The starting design is an antibody Fv, modelled against a YCII-related domain-containing protein from Bacillales. Its VH loops sit over a target helix and a nearby loop, while VL meets the same helix farther along.

Target sequence: MAYFAAILEMQDESKNLTYRPHHLEYLEQLGKEGKVFAKGPFGDGSGGMVIYIADNVEKAKQLAENDPYVQEGVRKLDLREWKLQLVQA

Starting design: VH: QVQLVQSGAEVKKPGASVKVSCKASGYTFTTYFMNWVRQAPGQGLEWMGEIYPASGFAYYDEKFQGRVTMTRDTSISTAYMELSRLRSDDTAVYYCARSELDGYGDFDYWGQGTTVTVSS VL: DIQMTQSPSFLSASVGDRVTITCRASQSVSKFLAWYQQKPEKAPKRLIYKADTLSSGVPSRFSGSGSGTEFTLTISSLQPEDFATYYCQQGMYLPLTFGQGTKLEIK

Computed backbone of the complex, before any changes:
């Protein structure tokens, strides 16, 4: 079990509104399955990020590439394993 | 505090144009869509379109396509809606309303409204 | 376009009553449904989003339920300040569309 950062850079704004509901439903379902750790848009409007939970990068890639935003070319995917270390405040 | 402050009331003749402004404060203007919604006297709410301020890309309801233009000036956090070739049935209160980039299509904050009256 | 139909269009009720307003979509909008309250000469105020999530600062006597094509706004014990017009709105398909409104008046 590992964490994977999927950076979703805005690529085609004209499609964002059309596919947003499908993207949100996809992540909600994966969240119920324990496969999404966190998600949210960037503050500058350039896109967003999803943190996936998966056994390896190959499975994380399957999850990330099945995102409607990625499948429909709305966002460009940059996927990397993230060796998460929480910092105590 | 999030605030959306709109320009003042307008009285126009048929065939003219109107441009309504909506100044945003209390949040990062480019990270939320700005929507325009109108309400004719005694009637319900009608969505006109929205703009993505980071890029300026706008989507319009088909019934306004060709008559509406939505723009913004990010340097002063202000959105604009211009409606041309005005008719008497364009008499309404026009609202700006904010929605989240990856939200559920709902409007969390609204401007106070701008009354546009079209009369001959 | 998704047609949103509210019922009733007009409702008369007394303070303390339990009030239910329904909203029907012409096709499924999943959970992409919001409820707004509008008082005379004022902008709408969001009460509920995502079908059942209460907006910050909205009293807990308001609740929403439903998914797909049928949605309900409930006011569990009507207060004097709740007399207003209520709108549902779907956020799943463009163009975004509102119900025709439900005017809630004091009996």
């Amino acid at each position: 079990m590992a964490y994977f950062a999927a950076i979703l850079e805005m690529q085609d704004e004209s499609k964002n509104l059309t596919y947003r509901p499908h993207h949100l439903e996809y992540l909600e379902q994966l969240g119920k399955e324990g496969k999404v750790f966190a998600k949210g848009p960037f503050g500058d409007g350039s896109g967003g990020m999803v943190i996936y939970i998966a056994d390896n990068v190959e499975k994380a890639k399957q999850l990330a590439e099945n995102d409607p935003y990625v499948q429909e070319g709305v966002r460009k995917l940059d996927l990397r394993e993230w060796k998460l270390q929480l910092v105590q405040a | 505090q999030v605030q959306l402050v709109q320009s003042g009331a307008e009285v126009k003749k048929p065939g003219a144009s109107v441009k309504v402004s909506c100044k945003a404060s209390g949040y990062t203007f480019t990270t939320y869509f700005m929507n325009w919604v109108r309400q004719a006297p005694g009637q319900g709410l009608e969505w006109m379109g929205e703009i993505y301020p980071a890029s300026g890309f706008a989507y319009y309801d088909e019934k306004f396509q060709g008559r509406v233009t939505m723009t913004r000036d990010t340097s002063i956090s202000t959105a604009y809606m211009e409606l041309s070739r005005l008719r008497s049935d364009d008499t309404a209160v026009y609202y700006c309303a904010r929605s989240e980039l990856d939200g559920y299509g709902d409007f969390d904050y609204w401007g106070q409204g701008t009354t546009v009256t079209v009369s001959s | 376009d998704i047609q949103m139909t509210q019922s009733p269009s007009f409702l008369s009720a007394s303070v303390g009553d339990r009030v239910t307003i329904t909203c029907r979509a012409s096709q499924s909008v999943s959970k992409f449904l919001a409820w707004y309250q509008q008082k005379p000469e004022k902008a709408p105020k969001r009460l509920i989003y995502k079908a059942d999530t209460l907006s910050s600062g909205v009293p807990s006597r308001f609740s929403g339920s439903g998914s797909g094509t049928e949605f309900t706004l409930t006011i569990s014990s009507l207060q004097p300040e709740d007399f207003a017009t209520y709108y549902c709105q779907q956020g799943m398909y463009l163009p975004l569309t509102f119900g025709q409104g439900t005017k809630l008046e004091i009996k």

Binder residues are marked VH or VL and numbered sequentially along each chain. All structures and outcomes come from computing and comparing predicted interfaces, and none is measured. Each variant is built on the template, the best design so far.

## VL F32Y

VL Phe32, in CDR-L1, rests against target Pro21, Leu24 and Glu25. What is the likely effect of F32Y?

A large loss in predicted binding, so Phe32 stays. The variant cannot be placed reliably on the target, perhaps because the added hydroxyl fits poorly against the helix.

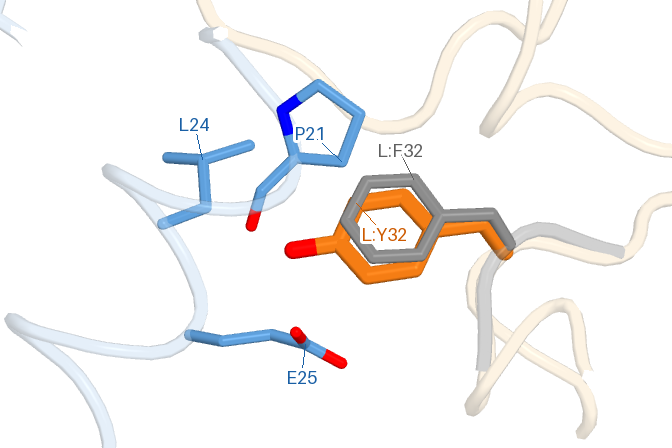
VL F32Y laid onto the template's pose, with the old side chain gray, the new one orange, and target Pro21, Leu24 and Glu25 blue. These views use one predicted model apiece and draw its polar contacts as dashes; the text goes by what most predictions agree on, which may be fewer bonds.

## VL F32E

What would you expect if F32E replaced that same VL ring with a carboxylate?

Expect much weaker binding, and the template stands. No dependable pose emerges. Glutamate probably gives up nonpolar packing and brings a like charge near target Glu25.

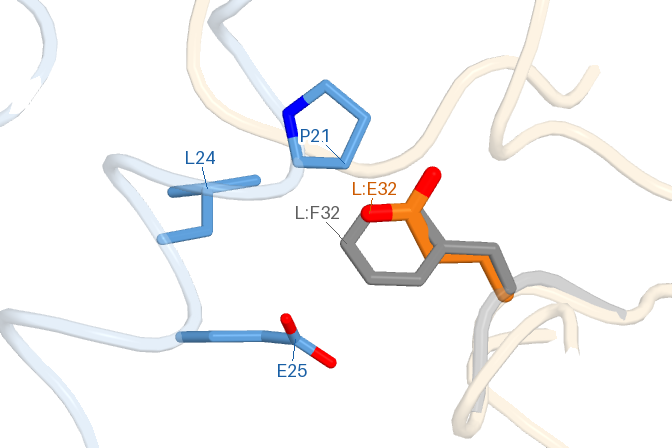
VL F32E laid onto the template's pose, beside target Pro21, Leu24 and Glu25.

## VH D102E

VH Asp102, in CDR-H3, forms a hydrogen bond with target Tyr69 and a salt bridge with Arg75. Would the D102E variant outcompete the template?

Yes, by a wide predicted margin, and it becomes the template. Glu102 keeps the salt bridge and trades the Tyr69 bond for packing against target Pro41. VL Tyr93 gains target His22, while VH Thr31 loses target Asp44, and VH Tyr52 and Ser55 lose target Glu13. The extra methylene may let the acid pack and pair its charge at once.

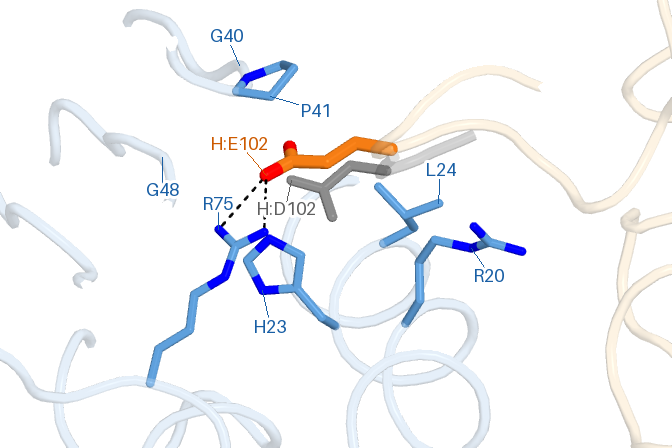
VH D102E among target Arg20, His23, Leu24, Gly40, Pro41, Gly48 and Arg75.

## VH F57Y

VH Phe57, in CDR-H2, lies against target Glu13 and Ser14. Does F57Y improve binding?

No, predicted binding is far worse, and Phe57 is kept. The modelled placement is too uncertain for contacts to explain why a hydroxyl costs so much.

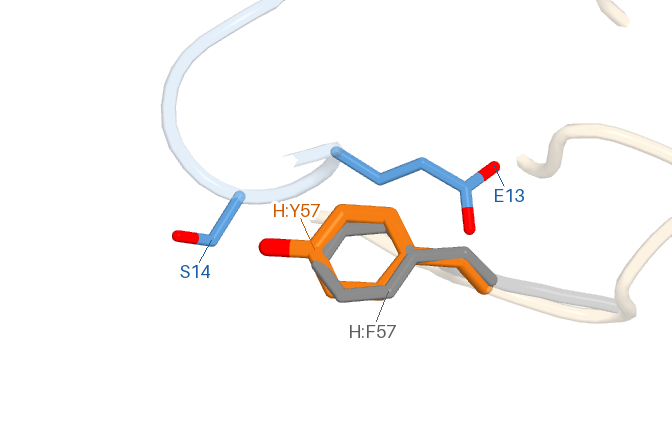
VH F57Y laid onto the template's pose, beside target Glu13 and Ser14.

## VH F57L

If F57L put leucine in place of that VH ring, would the binder lose grip?

Yes, its modelled grip loosens, so the template is unchanged. Leucine still meets target Glu13 and Ser14. VH Tyr52 regains target Glu13, and VL Tyr93 loses target His22. A flat ring may cover this patch better than a branched chain.

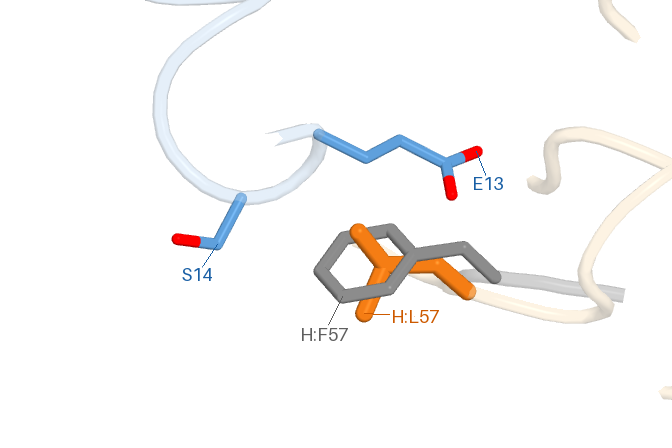
VH F57L beside target Glu13 and Ser14.

## VH T30I and A54G

Neither VH Thr30 nor VH Ala54 touches the target consistently. What is the likely effect of T30I and A54G together?

A predicted gain in binding, and both join the template. Ile30 grazes target Gly43 and Asp44, while Gly54 makes no lasting contact. The VH Gly103 backbone gains a hydrogen bond to target Arg20 and VL Phe32 picks up target Glu25, though VL Tyr93 loses target His22. The loops may settle differently, but neither mutation can be credited alone.

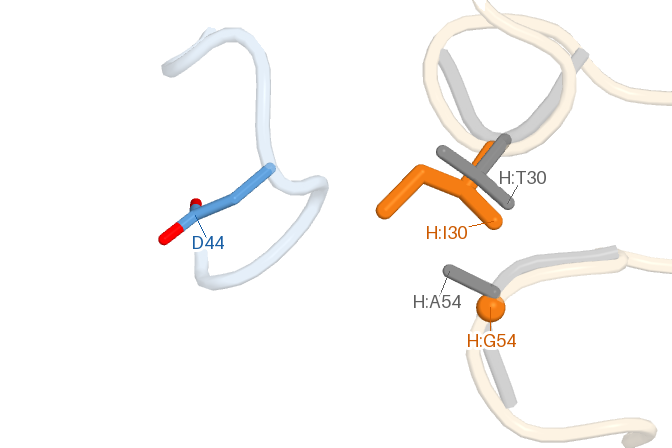
VH T30I and A54G with target Asp44.

## VH E102D

VH Glu102 lies against target Pro41 and pairs with Arg75. What would you expect from shortening it with E102D?

Expect much weaker binding, so Glu102 remains. Aspartate holds Arg75 and recovers target Tyr69, but both it and VH Leu101 lose Pro41, and contacts shift around target Glu13 and Asp44. Charge alone seems insufficient.

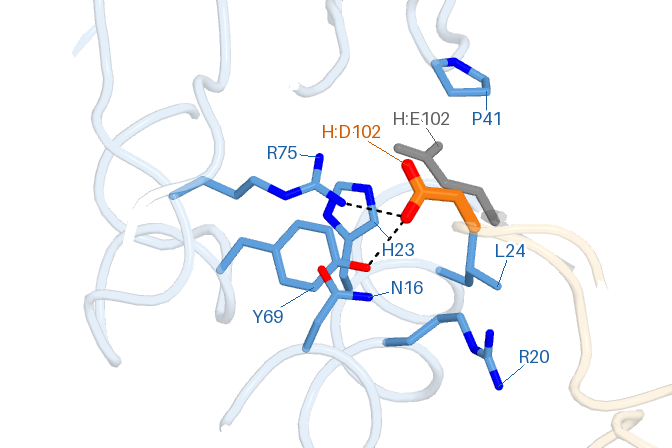
VH E102D among target Asn16, Arg20, His23, Leu24, Pro41, Tyr69 and Arg75.

## VL S30R

VL Ser30 hydrogen-bonds to target Glu25. Would the S30R variant outcompete the template?

No, it is predicted to lose badly and is set aside. Although arginine could in principle pair with glutamate, no trustworthy pose appears. It may be too bulky for a site that serine already spans.

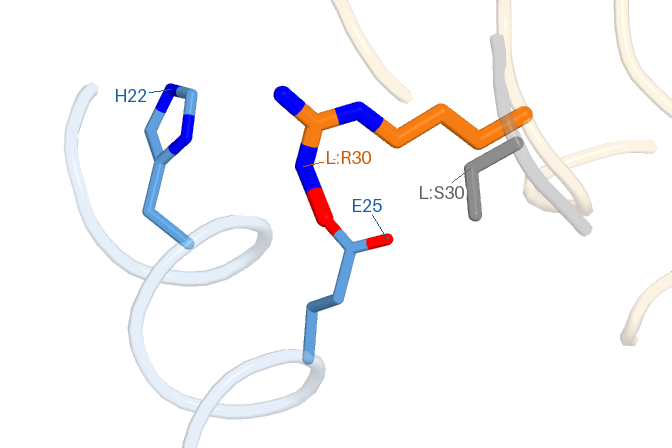
VL S30R with target His22 and Glu25.

## VH Y52E and Y104N

VH Tyr52 hydrogen-bonds to the backbone of target Asp44 and touches Gly45, while VH Tyr104 covers target Leu24. Does combining Y52E and Y104N improve binding?

No, computed binding is far worse, and neither is kept. The complex has no reliable arrangement. A new acid near target Glu13 and Asp44 could be responsible, as could uncovering Leu24, and this variant cannot separate the two.

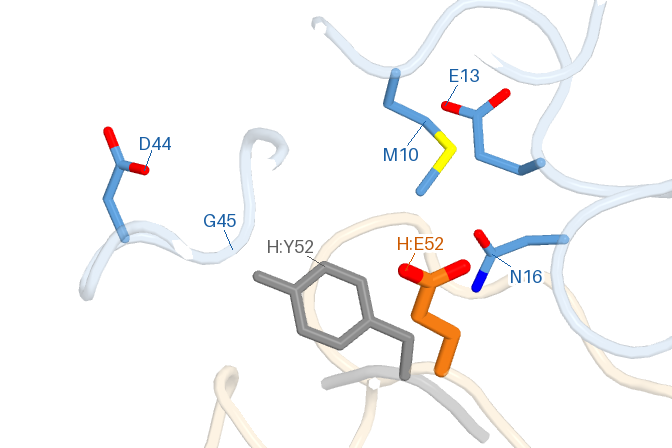
VH Y52E with target Met10, Glu13, Asn16, Asp44 and Gly45.

## VH T31Y

VH Thr31, in CDR-H1, sits against target Gly43. If the T31Y variant were made, would it lose grip?

No, its predicted grip is about the same, and the template stands. Tyrosine reaches target Asp44 as well as Gly43. VH Glu50 gains a salt bridge to target Arg20, while VL Phe32 loses target Glu25. These changes may offset one another.

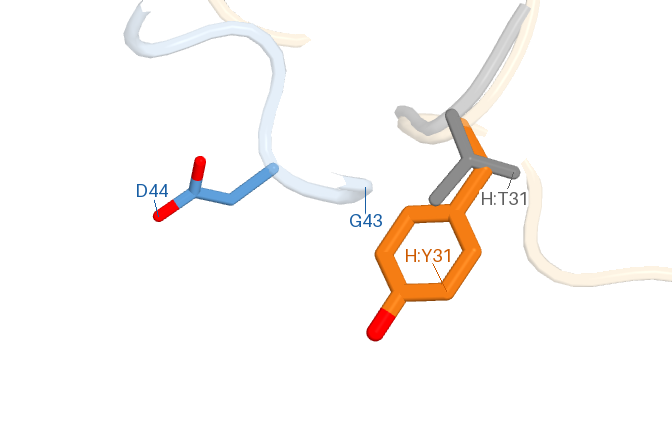
VH T31Y beside target Gly43 and Asp44.

## VH T31S

What is the likely effect of T31S, which removes a methyl from the same VH residue beside target Gly43?

A gain in predicted binding, making this the template. Ser31 hydrogen-bonds to the Gly43 backbone. Without the methyl, the hydroxyl can probably turn more easily toward the main chain.

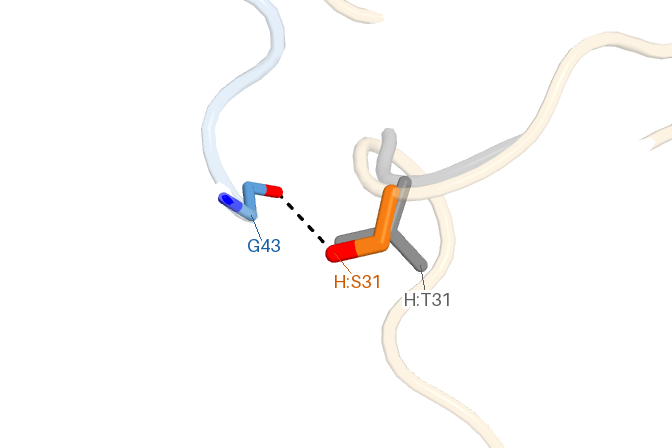
VH T31S beside target Gly43.

## VH E102D with Ser31 present

VH Glu102 still engages target Pro41 and Arg75. What would you expect from E102D on this template?

Expect much weaker binding, so glutamate is retained. This time aspartate keeps Pro41 but loses the salt bridge, which suggests it is too short to hold both partners.

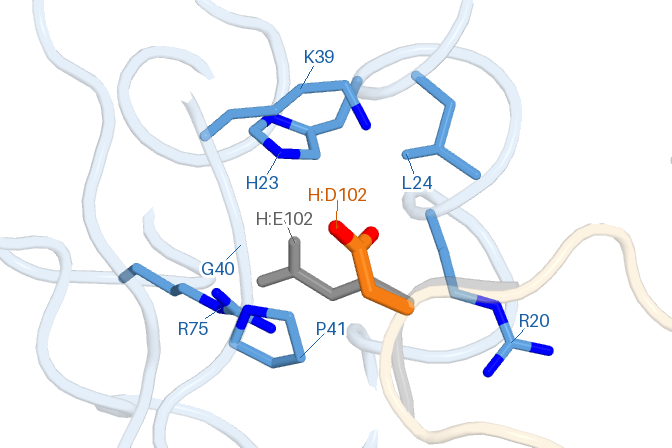
VH E102D among target Arg20, His23, Leu24, Lys39, Gly40, Pro41 and Arg75.

## VH F33R and VL F32L

VH Phe33 touches target Leu17, and VL Phe32 covers target Pro21, Leu24 and Glu25. Would a variant with VH F33R and VL F32L outcompete the template?

No, it falls far behind in the prediction and is dropped. Its position on the target is unresolved. A charge beside Leu17 and a missing ring over the helix are both plausible causes.

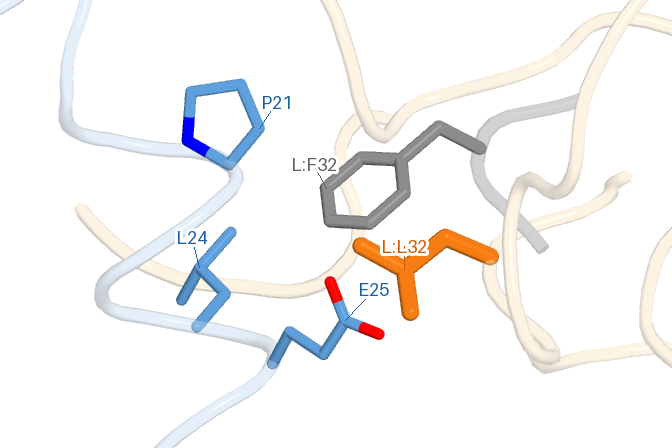
VL F32L with target Pro21, Leu24 and Glu25.

## VH Y52S

VH Tyr52 still bonds to the target's Asp44 backbone and leans on Gly45. Does Y52S improve binding?

Yes, predicted binding improves, and Ser52 enters the template. It only brushes target Glu13, but VH framework residue Trp47 now meets target Leu17, and VL Lys50 forms a salt bridge with target Glu28. Removing the ring may let the whole Fv seat better.

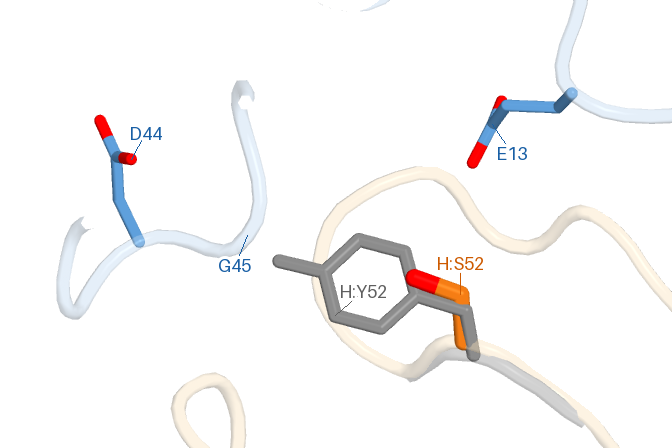
VH Y52S with target Glu13, Asp44 and Gly45.

## VH G54A

VH Gly54 now makes slight contact with target Asp44. Would the G54A variant lose grip?

No, its modelled grip is roughly unchanged, and Gly54 stays. Alanine skims target Asp44 and Gly45, and the bridge from VL Lys50 to target Glu28 disappears. Neither the methyl nor that bridge seems decisive.

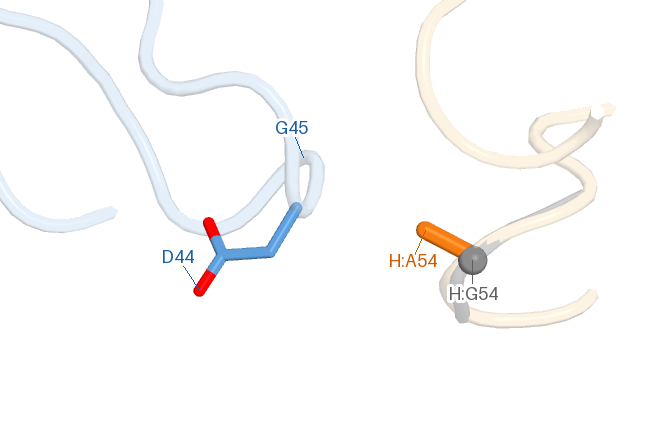
VH G54A beside target Asp44 and Gly45.

## Which design ranks highest?

The best design carries VH T30I, T31S, Y52S, A54G and D102E. It is predicted to bind far better than the start, with a confidently modelled interface.

Final design: VH: QVQLVQSGAEVKKPGASVKVSCKASGYTFISYFMNWVRQAPGQGLEWMGEISPGSGFAYYDEKFQGRVTMTRDTSISTAYMELSRLRSDDTAVYYCARSELEGYGDFDYWGQGTTVTVSS VL: DIQMTQSPSFLSASVGDRVTITCRASQSVSKFLAWYQQKPEKAPKRLIYKADTLSSGVPSRFSGSGSGTEFTLTISSLQPEDFATYYCQQGMYLPLTFGQGTKLEIK

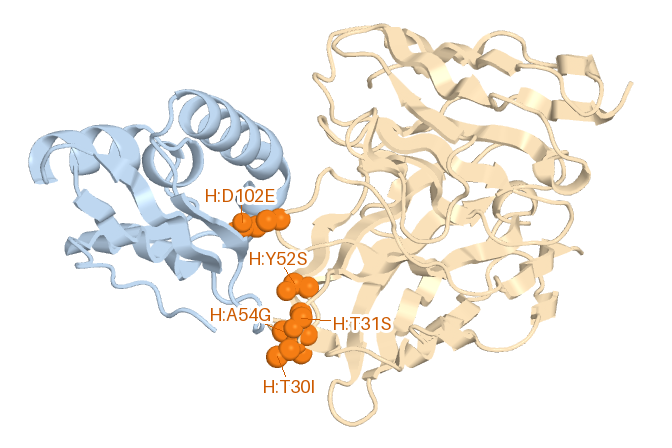
The final complex, with the target pale blue, the binder pale orange, and side chains that differ from the start as orange spheres.

## What does this target want from a binder?

The predictions most clearly favor glutamate at VH 102, apparently long enough to pair with target Arg75 while lying against Pro41. Along the target helix they favor phenylalanine at VL 32, over Pro21, Leu24 and Glu25, and at VH 57, over Glu13 and Ser14. VH Tyr104 on target Leu24 and VL Leu94 on target Leu17 add packing, though neither is tested alone.

Serine is preferred at VH 31 and VL 30, where it hydrogen-bonds to target Gly43 and Glu25 respectively, and at VH 52, where it may make room. VH 54 accepts glycine or alanine.

The predictions argue against aspartate at VH 102, arginine at VL 30, and replacing VL Phe32 or VH Phe57, even with tyrosine.